Designing an antibody against a PH domain-containing protein from Eubacteriales

Target sequence: MTKRERDNWIVNIENTAAVIESQLGAAVVEAVFRRYGAHGTGDLRSSDLPDIFSELYAIEADLN

Starting antibody Fv, with residues numbered sequentially along each chain: VH: EVQLQQSGPELVKPGASVKMSCKASGYTFPYGFVNWVKQSHGKSLEWIGRININNGNTFYNQKFKGKATLTVDKSSRTAHMELRSLTSADSALYFCVRFLKKGDISRRYWGQGTTVTVSS VL: DILLTQSPAILSVSPGERVSFSCRASQSVSKLLHWYQQRTNGSPRLVIKYASILNSGIPSRFSGSGSGTDFTLSINSVESEDIADYYCQQSYDLPATFGGGTKLEIK

The two are predicted to dock like this:
């Protein structure tokens, strides 16, 4: 995965997580990240980015 | 109409393997998981694991590691679950579950289930 | 694994009565608790998502409440079409887990 590709995933993850946090609280977002051994976007493995985005996107879509 | 279609019932002998399929029609969205759930005797529900439809990444419930193998045919976007070394304890109804989107409407869909009967 | 305990195992009520289903988690699941209805010979159908949000297409007589460890599904006036098994499910941690179910019967 290129640096540009990784940065694009991170932006989308952060935007989606912010919406979820505002509606369901930080604990929900933290639980999703902890499934990947992460405390934030900085310590996510590149191989996990599509999976964590898929989880976050589904939660956000359910809220709207 | 959105549908999540599973393969038909399987009658198999102990020790054999079975491979079932799960295919969405009517909708897709480019990111998501196919989850698999076992229902024993119409009662208890157990989550088996999930597979990312796009990249094939899996996560298994520890109880089903070595029993279940999840795969995806990316060209047809068909998910498969193989159960190996079947015993009577594996006789159950197996569901696939997906988040699917059509336009602005999104939902969690359950397949109709695949019945597996293990008999000697 | 997060254990979800549903009680009672069977609820038997008359049409029009209010009924409540209980689900208790062995640890906090925040709002990541969902309720499914399963009619005889049917697939599970999502009723309540994220503890309290009514799923699209579900009648307004259904509601959900709770956060953390204690959750309730309620039907404020039971109808015959509500005869089913009801399961709670958490999505807070992997593996996802389900409660043992509560059967709703009409007297």
């Amino acid at each position: 995965m290129t640096k540009r590709e990784r940065d694009n995933w991170i932006v989308n993850i952060e935007n989606t997580a912010a919406v979820i946090e505002s509606q369901l609280g930080a604990a929900v977002v933290e639980a999703v990240f902890r499934r990947y051994g992460a405390h934030g976007t900085g310590d996510l493995r590149s191989s996990d980015l599509p999976d964590i985005f898929s989880e976050l996107y589904a939660i956000e879509a359910d809220l709207n | 109409e959105v549908q999540l279609q599973q393969s038909g019932p399987e009658l198999v002998k102990p020790g054999a393997s079975v491979k079932m399929s799960c295919k969405a029609s009517g909708y897709t969205f480019p990111y998501g998981f196919v989850n698999w759930v076992k229902q024993s005797h119409g009662k208890s529900l157990e989550w088996i694991g999930r597979i990312n439809i796009n990249n094939g990444n899996t996560f298994y419930n520890q109880k089903f590691k070595g029993k279940a193998t999840l795969t995806v045919d990316k060209s047809s976007r068909t998910a498969h679950m193989e159960l190996r070394s079947l015993t009577s304890a594996d006789s159950a109804l197996y569901f696939c579950v997906r988040f699917l989107k059509k336009g602005d409407i999104s939902r969690r869909y359950w397949g109709q289930g695949t019945t597996v009967t293990v008999s000697s | 694994d997060i254990l979800l305990t549903q009680s009672p195992a069977i609820l038997s009520v008359s049409p029009g009565e209010r009924v409540s289903f209980s689900c208790r988690a062995s640890q906090s699941v925040s709002k990541l608790l969902h309720w499914y209805q399963q009619r005889t010979n049917g697939s599970p159908r999502l009723v309540i998502k994220y503890a309290s949000i009514l799923n699209s297409g579900i009648p307004s007589r259904f509601s959900g409440s709770g956060s953390g460890t204690d959750f309730t599904l309620s039907i404020n006036s039971v109808e015959s079409e509500d005869i089913a098994d009801y399961y709670c499910q958490q999505s807070y941690d992997l593996p996802a887990t389900f409660g043992g179910g509560t059967k709703l019967e009409i007297k």

Every structure here is a computer model, and every verdict on binding is a prediction drawn from such models, not a measurement.

1. The first design puts lysine in place of VH Phe99, in CDR-H3, and predicted binding is improved. The phenylalanine rested against target Ala58 and Ala61. Lysine keeps the Ala58 contact and forms a salt bridge with target Asp62, while VL Lys49 loses its own bridge to that residue. A long, positively charged side chain seems to suit this spot, where a nonpolar surface lies beside an acid. The swap is carried forward.

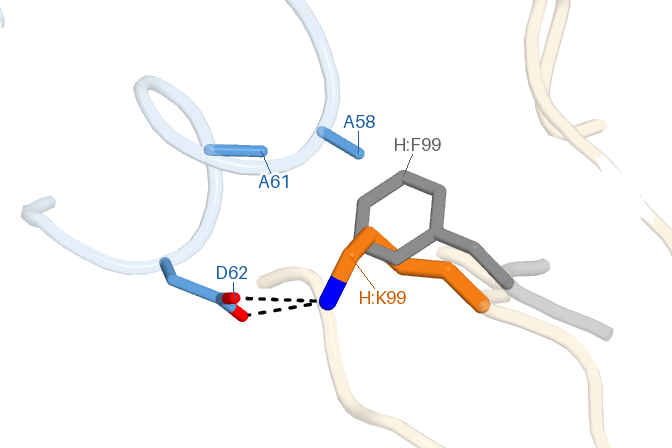
Lysine in place of VH Phe99 near target Ala58, Ala61 and Asp62, with the old side chain gray, the new one orange and target residues blue. Here and below, any dashes link polar atoms that lie close in one sampled model; the text counts only contacts that most of the models share.

2. With arginine in place of VH Asn55, in CDR-H2, predicted binding is reduced. The asparagine only grazed target Pro50 and Asp51. Arginine leans on Pro50 but makes no salt bridge with Asp51, so it may be bringing a charge to the interface without a partner. Asn55 stays.

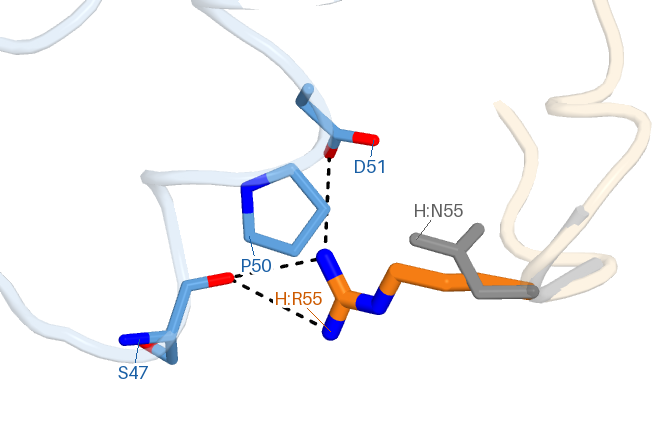
Arginine in place of VH Asn55, with target Ser47, Pro50 and Asp51.

3. Next come histidine in place of VH Asn57, in CDR-H2, and leucine in place of VL Lys31, in CDR-L1. Together they improve predicted binding. Histidine preserves the asparagine's hydrogen bond to target Asp51 and also packs against that residue. Lys31 hardly reached target Leu24 and Val28, whereas leucine settles against Leu24, a natural match for a hydrophobic patch. Either swap could be responsible, and both are kept.

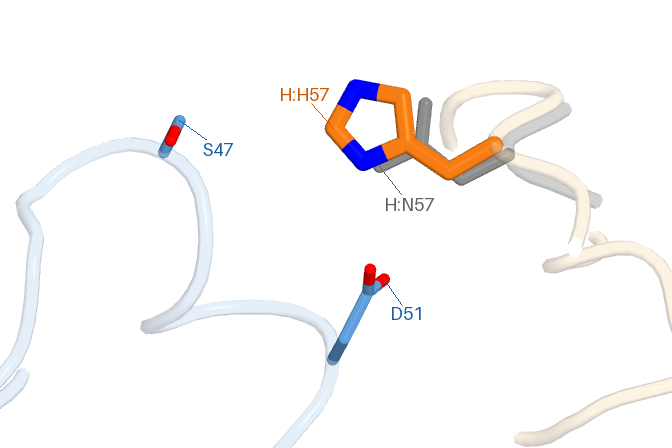
Histidine in place of VH Asn57, with target Ser47 and Asp51.

4. Tryptophan in place of VH Ser106, in CDR-H3, sharply reduces predicted binding. The serine just brushed target Ala61. Tryptophan packs against Ala61 and target Tyr57, and hydrogen-bonds to the tyrosine too. However, VH Phe29 loses its hold on target Ala58 and Ala61, and VH Pro30 comes away from Tyr57. The bulky ring appears to win its contacts by crowding out CDR-H1, and the swap is dropped.

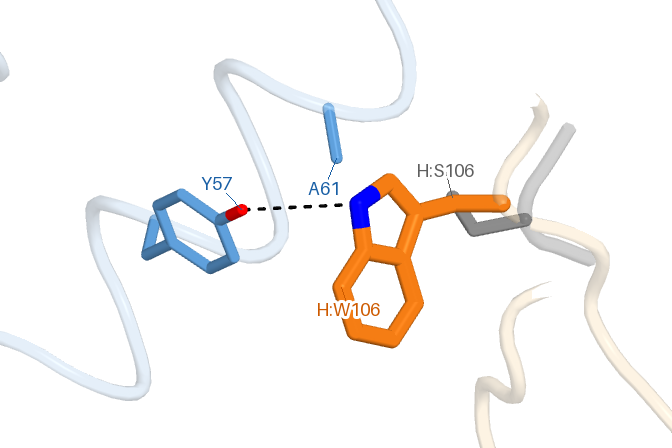
Tryptophan in place of VH Ser106, with target Tyr57 and Ala61.

5. This design has lysine in place of VH Arg50, in CDR-H2, and arginine in place of VH Lys99. Predicted binding is improved. Lys50 retains the salt bridge to target Glu55, gives up a hydrogen bond to target Tyr36, and in this model no longer sits close to the like charge of target Arg35. Arg99 still pairs with target Asp62, hydrogen-bonds to the backbone of Ala58 and lies against Ala61. Elsewhere, VH Phe59 gains contact with target Tyr36 and Asp51, and VH Phe29 leaves Ala58. The gain belongs to the pair, and both swaps join the best design so far.

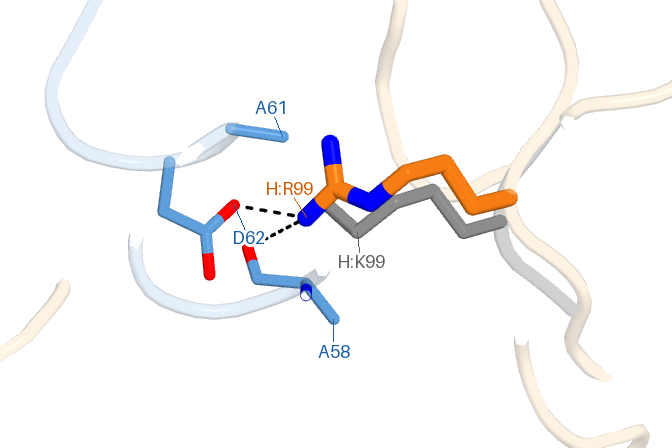
Arginine in place of VH Lys99, with target Ala58, Ala61 and Asp62.

6. Serine in place of VH Arg99, combined with phenylalanine in place of VL Leu32 in CDR-L1, leaves predicted binding greatly reduced. Serine touches target Ala58 and hydrogen-bonds to Asp62, but cannot supply the salt bridge. Phenylalanine adds target Ala31 to the leucine's Val28 contact. New hydrogen bonds form around target Pro50 and Ser54, while packing on target Leu24, Arg34 and Tyr36 disappears. The missing charge is a plausible cause, though the larger ring may also disturb the fit. Neither swap is kept.

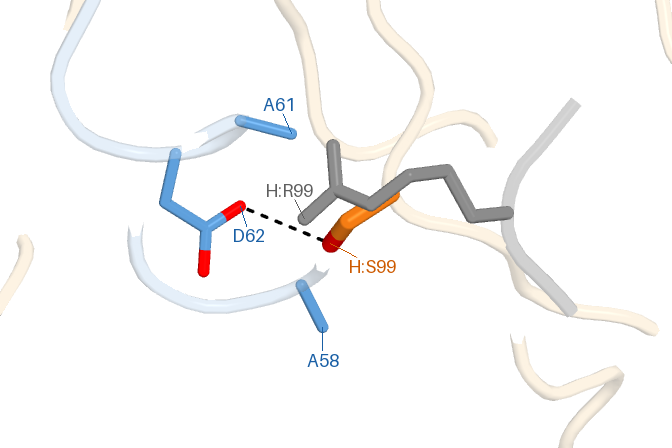
Serine in place of VH Arg99, with target Ala58, Ala61 and Asp62.

7. Here the swaps are tyrosine in place of VH Arg108, in CDR-H3, and proline in place of VL Tyr50, in CDR-L2. Predicted binding is heavily reduced. Arg108 formed a salt bridge with target Asp62, which its replacement scarcely reaches. VL Tyr50 hydrogen-bonded to that same acid and covered target Leu24 and Ile59, while proline only rests against Asp62. Both swaps weaken the network around this aspartate, so the blame cannot be divided, and both are discarded.

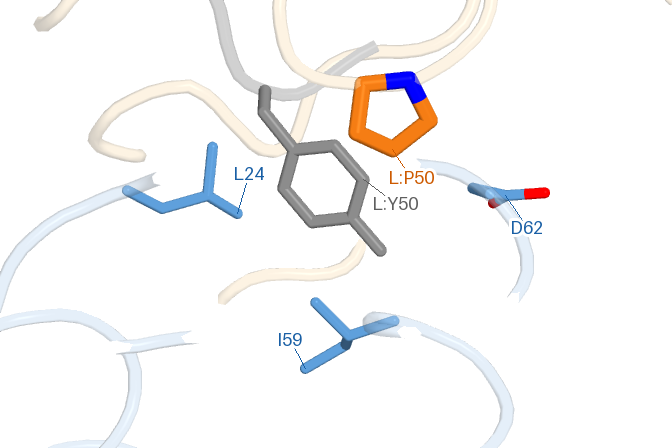
Proline in place of VL Tyr50, with target Leu24, Ile59 and Asp62.

8. Predicted binding is essentially unchanged with tyrosine in place of VH Asn54, in CDR-H2. The asparagine had no consistent contact with the target, and the tyrosine lies against target Trp9 and Pro50. The backbone of VH Gly32 gains a hydrogen bond to target Ser54, while VL Tyr92 slips off target Arg34. The additions may simply balance the loss. Asn54 remains.

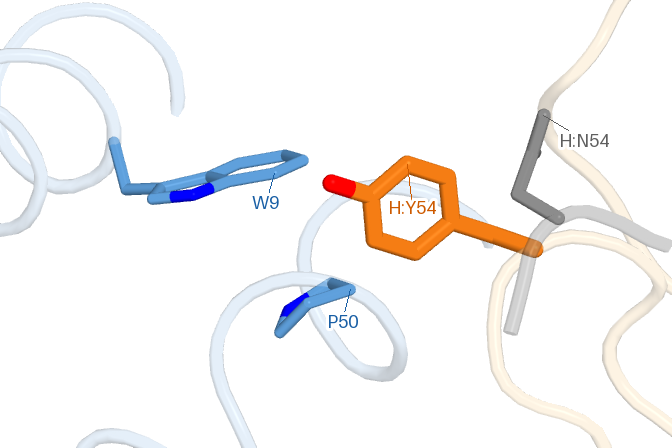
Tyrosine in place of VH Asn54, with target Trp9 and Pro50.

9. Glycine in place of VH Phe33, in CDR-H1, arrives with aspartate in place of VL Ser30, in CDR-L1, and predicted binding is drastically reduced. The model cannot place this antibody on the target with confidence, so no new contacts can be described. Phe33 had spanned target Asp51, Ser54 and Glu55, whereas Ser30 only skimmed target Ala27 and Val28. Removing the ring is the likelier culprit, though an acid beside those nonpolar residues could also hurt. Both swaps are dropped.

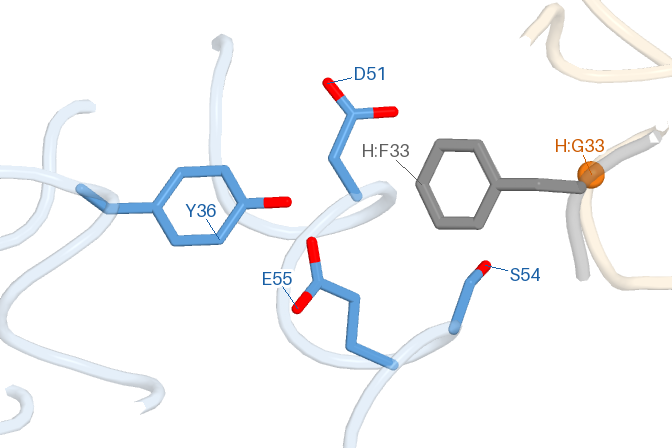
Glycine in place of VH Phe33, laid onto the earlier design's pose, with target Tyr36, Asp51, Ser54 and Glu55.

10. Leucine in place of VH Phe29, in CDR-H1, and valine in place of VH Ser106 give improved predicted binding. Phe29 touched target Tyr57 and Ala61, and leucine keeps only Tyr57. Valine now packs against Ala61, which the serine had barely reached. VH Arg99 shifts its packing from Ala61 to Asp62, and VH Asn52 gains a hydrogen bond to target Ser54, although VH Lys50 ends up near target Arg35. The two modest hydrophobic side chains may share this surface without the crowding seen with tryptophan. Both are carried forward.

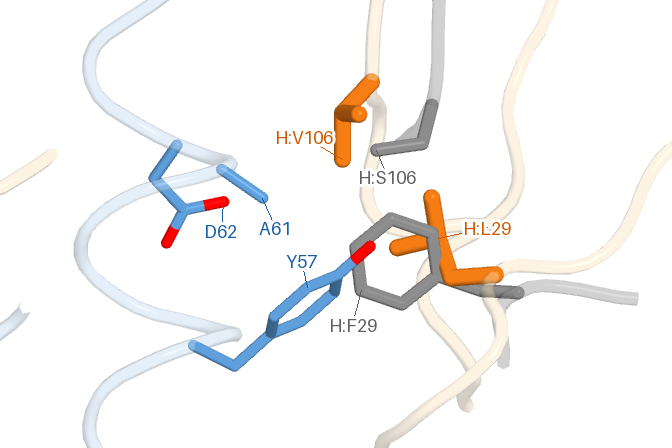
Leucine in place of VH Phe29 and valine in place of VH Ser106, with target Tyr57, Ala61 and Asp62.

11. With arginine in place of VH Asn52, in CDR-H2, predicted binding is much reduced. The asparagine hydrogen-bonded to target Asp51 and Ser54. Arginine keeps the Ser54 bond, forms a salt bridge with Asp51 and bonds to the backbone of target Pro50. But VH Phe33 loses contact with Asp51, and VH Tyr31 with target Trp9. The longer side chain probably disrupts its aromatic neighbors at a cost the salt bridge cannot repay. Asn52 is retained.

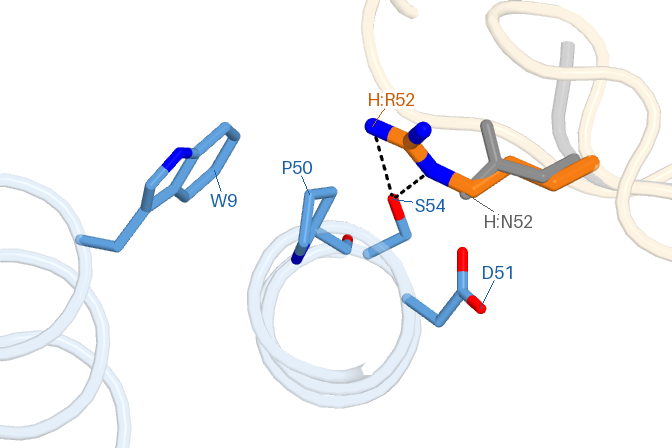
Arginine in place of VH Asn52, with target Trp9, Pro50, Asp51 and Ser54.

12. This design combines tyrosine in place of VH Asn55 with asparagine in place of VL Tyr92, in CDR-L3. Predicted binding is about the same. VH position 55 trades a hydrogen bond with target Asp51 for packing on target Trp9 and Pro50. VL position 92 loses its packing on target Ala31 and Arg34, but its backbone still bonds to Arg35. The effects could be small or could cancel, and neither swap is adopted.

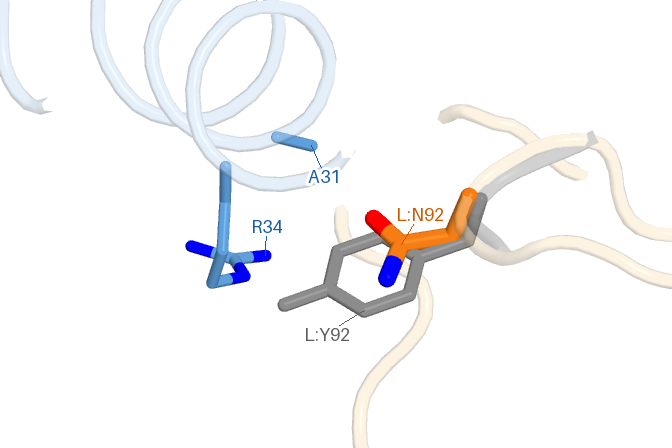
Asparagine in place of VL Tyr92, with target Ala31 and Arg34.

13. Isoleucine in place of VH Val106 and phenylalanine in place of VL Ser30 together reduce predicted binding. Isoleucine meets target Ala61 just as valine did, and phenylalanine makes firmer contact with target Ala27 than the serine had. VL Leu94 gains packing on target Arg35, while VH Arg99 stops packing on Asp62. These contacts offer no clear explanation, and the best design so far stands.

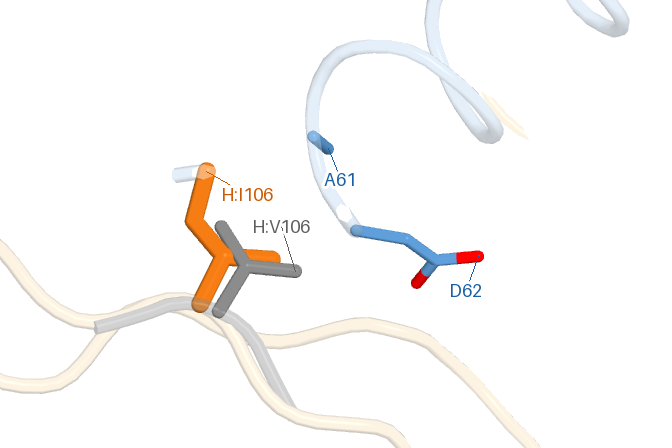
Isoleucine in place of VH Val106, with target Ala61 and Asp62.

14. The swaps this time are isoleucine in place of VH Pro30, in CDR-H1, and serine in place of VH Arg108. Predicted binding is strongly reduced. Proline lay against target Tyr57 and arginine paired with target Asp62, but neither replacement makes a lasting contact. VH Leu29 also leaves Tyr57, and VH Tyr31 loses target Trp9 and Phe53. Proline's rigidity may have held CDR-H1 in shape, though the lost salt bridge could matter as much. Both swaps are set aside.

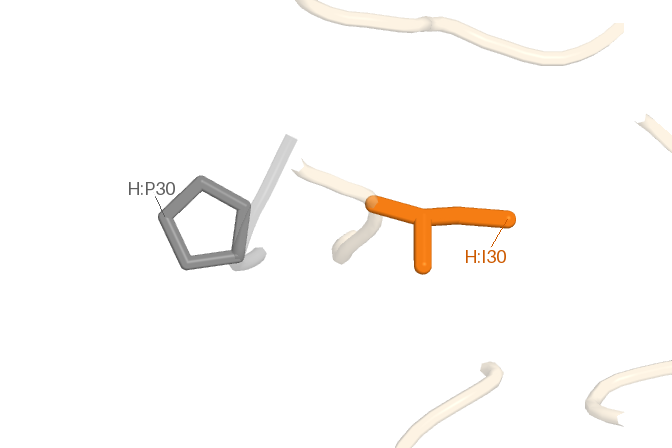
Isoleucine in place of VH Pro30, with the old binder laid onto the new pose and no target residue close enough to draw.

15. Asparagine in place of VH Lys50 leaves predicted binding far reduced. The short, neutral side chain escapes the like charge of target Arg35, but forfeits the salt bridge to target Glu55 and finds no other steady partner. VH Leu29 and Tyr31 also lose target Tyr57, and VH Asn52 loses its bond to Ser54. The bridge, which both arginine and lysine made, seems to outweigh the nearby repulsion. Lys50 stays.

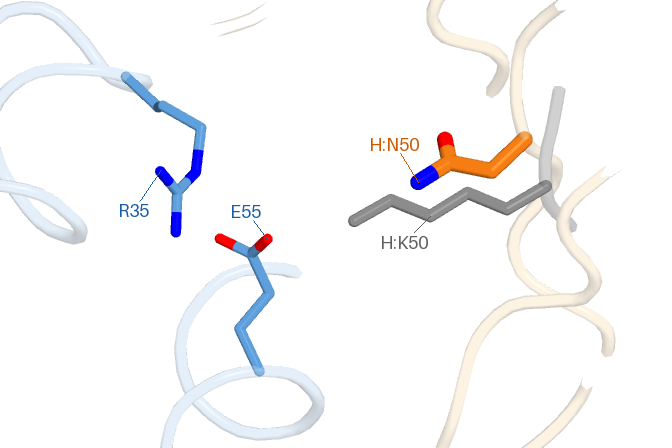
Asparagine in place of VH Lys50, with target Arg35 and Glu55.

16. Isoleucine in place of VL Leu32 and threonine in place of VL Leu94, in CDR-L3, leave predicted binding effectively unchanged. Isoleucine sits on target Val28 as leucine did, and position 94 is only marginally in touch with target Arg35 either way. VL Leu31 loses target Leu24 with no evident net cost. These positions seem to tolerate such swaps, but neither is carried forward.

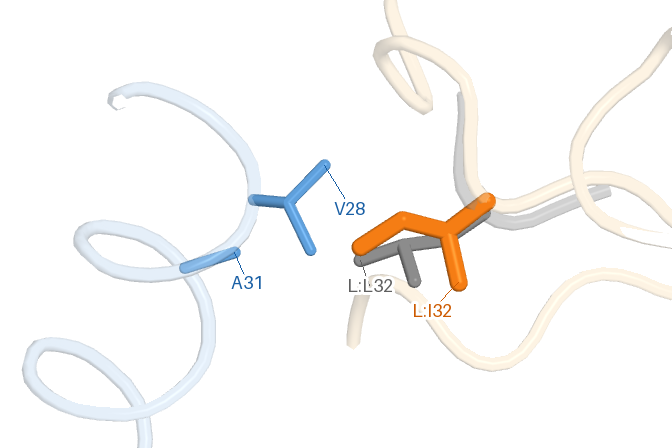
Isoleucine in place of VL Leu32, with target Val28 and Ala31.

17. With asparagine in place of VH His57, restoring the starting residue, predicted binding is more or less unchanged. Both side chains hydrogen-bond to target Asp51 and pack against it, although VH Phe33 loses its Asp51 contact. This hints that the gain in design 3 owed more to VL Leu31, but other swaps have accumulated since then. His57 is kept.

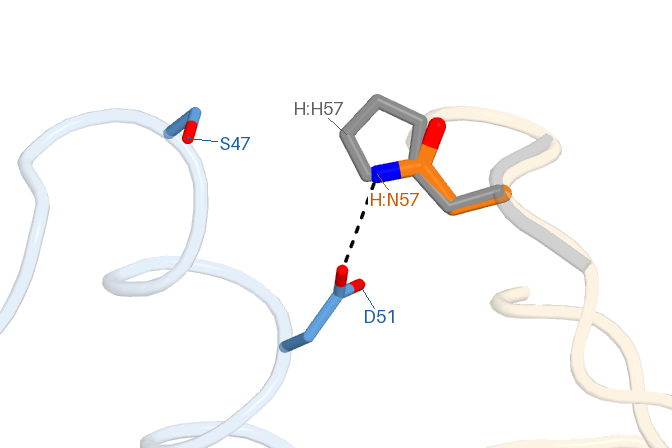
Asparagine in place of VH His57, with target Ser47 and Asp51.

The best overall is design 10, whose modeled interface is confident and whose predicted binding is greatly improved over the start. It carries VH Leu29, Lys50, His57, Arg99 and Val106, along with VL Leu31.

Final sequence: VH: EVQLQQSGPELVKPGASVKMSCKASGYTLPYGFVNWVKQSHGKSLEWIGKININNGHTFYNQKFKGKATLTVDKSSRTAHMELRSLTSADSALYFCVRRLKKGDIVRRYWGQGTTVTVSS VL: DILLTQSPAILSVSPGERVSFSCRASQSVSLLLHWYQQRTNGSPRLVIKYASILNSGIPSRFSGSGSGTDFTLSINSVESEDIADYYCQQSYDLPATFGGGTKLEIK

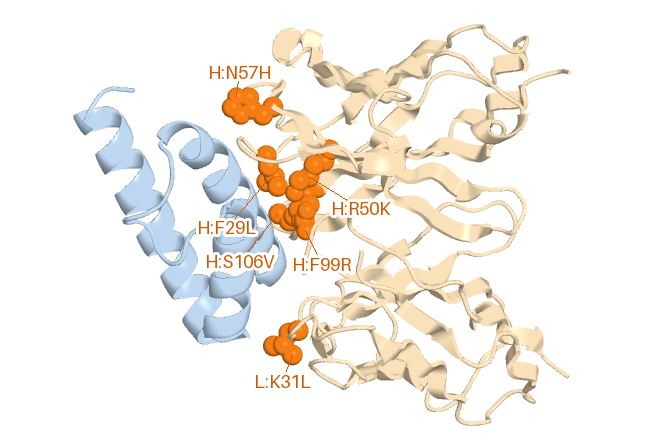
The final complex, with the target pale blue, the binder pale orange and side chains that differ from the start as orange spheres.

For this helical site, the predictions favor positive charges placed to meet target Glu55 and Asp62. VH position 50 needs a long basic side chain for Glu55. Asp62 is best served by a basic residue at VH position 99, supported by VH Arg108, VL Lys49 and VL Tyr50. Target Asp51 instead suits compact hydrogen-bond donors: asparagine at VH 52 and 55, and histidine or asparagine at VH 57.

Around these polar contacts, the models favor well-fitted packing. VH Phe33 covers target Asp51, Ser54 and Glu55, while VH Leu29, Pro30 and Tyr31 gather on target Tyr57. A small hydrophobic residue at VH 106 suits target Ala61, and aliphatic side chains at VL 31 and 32 suit target Leu24 and Val28.

The predictions argue against arginine at VH 52 or 55, tryptophan at VH 106, and losing the charge at VH 50. Designs that gave up VH Pro30, Phe33, Arg99, Arg108 or VL Tyr50 also fared badly, though always with a second swap present. Above all, they discourage adding a contact that displaces those its neighbors already make.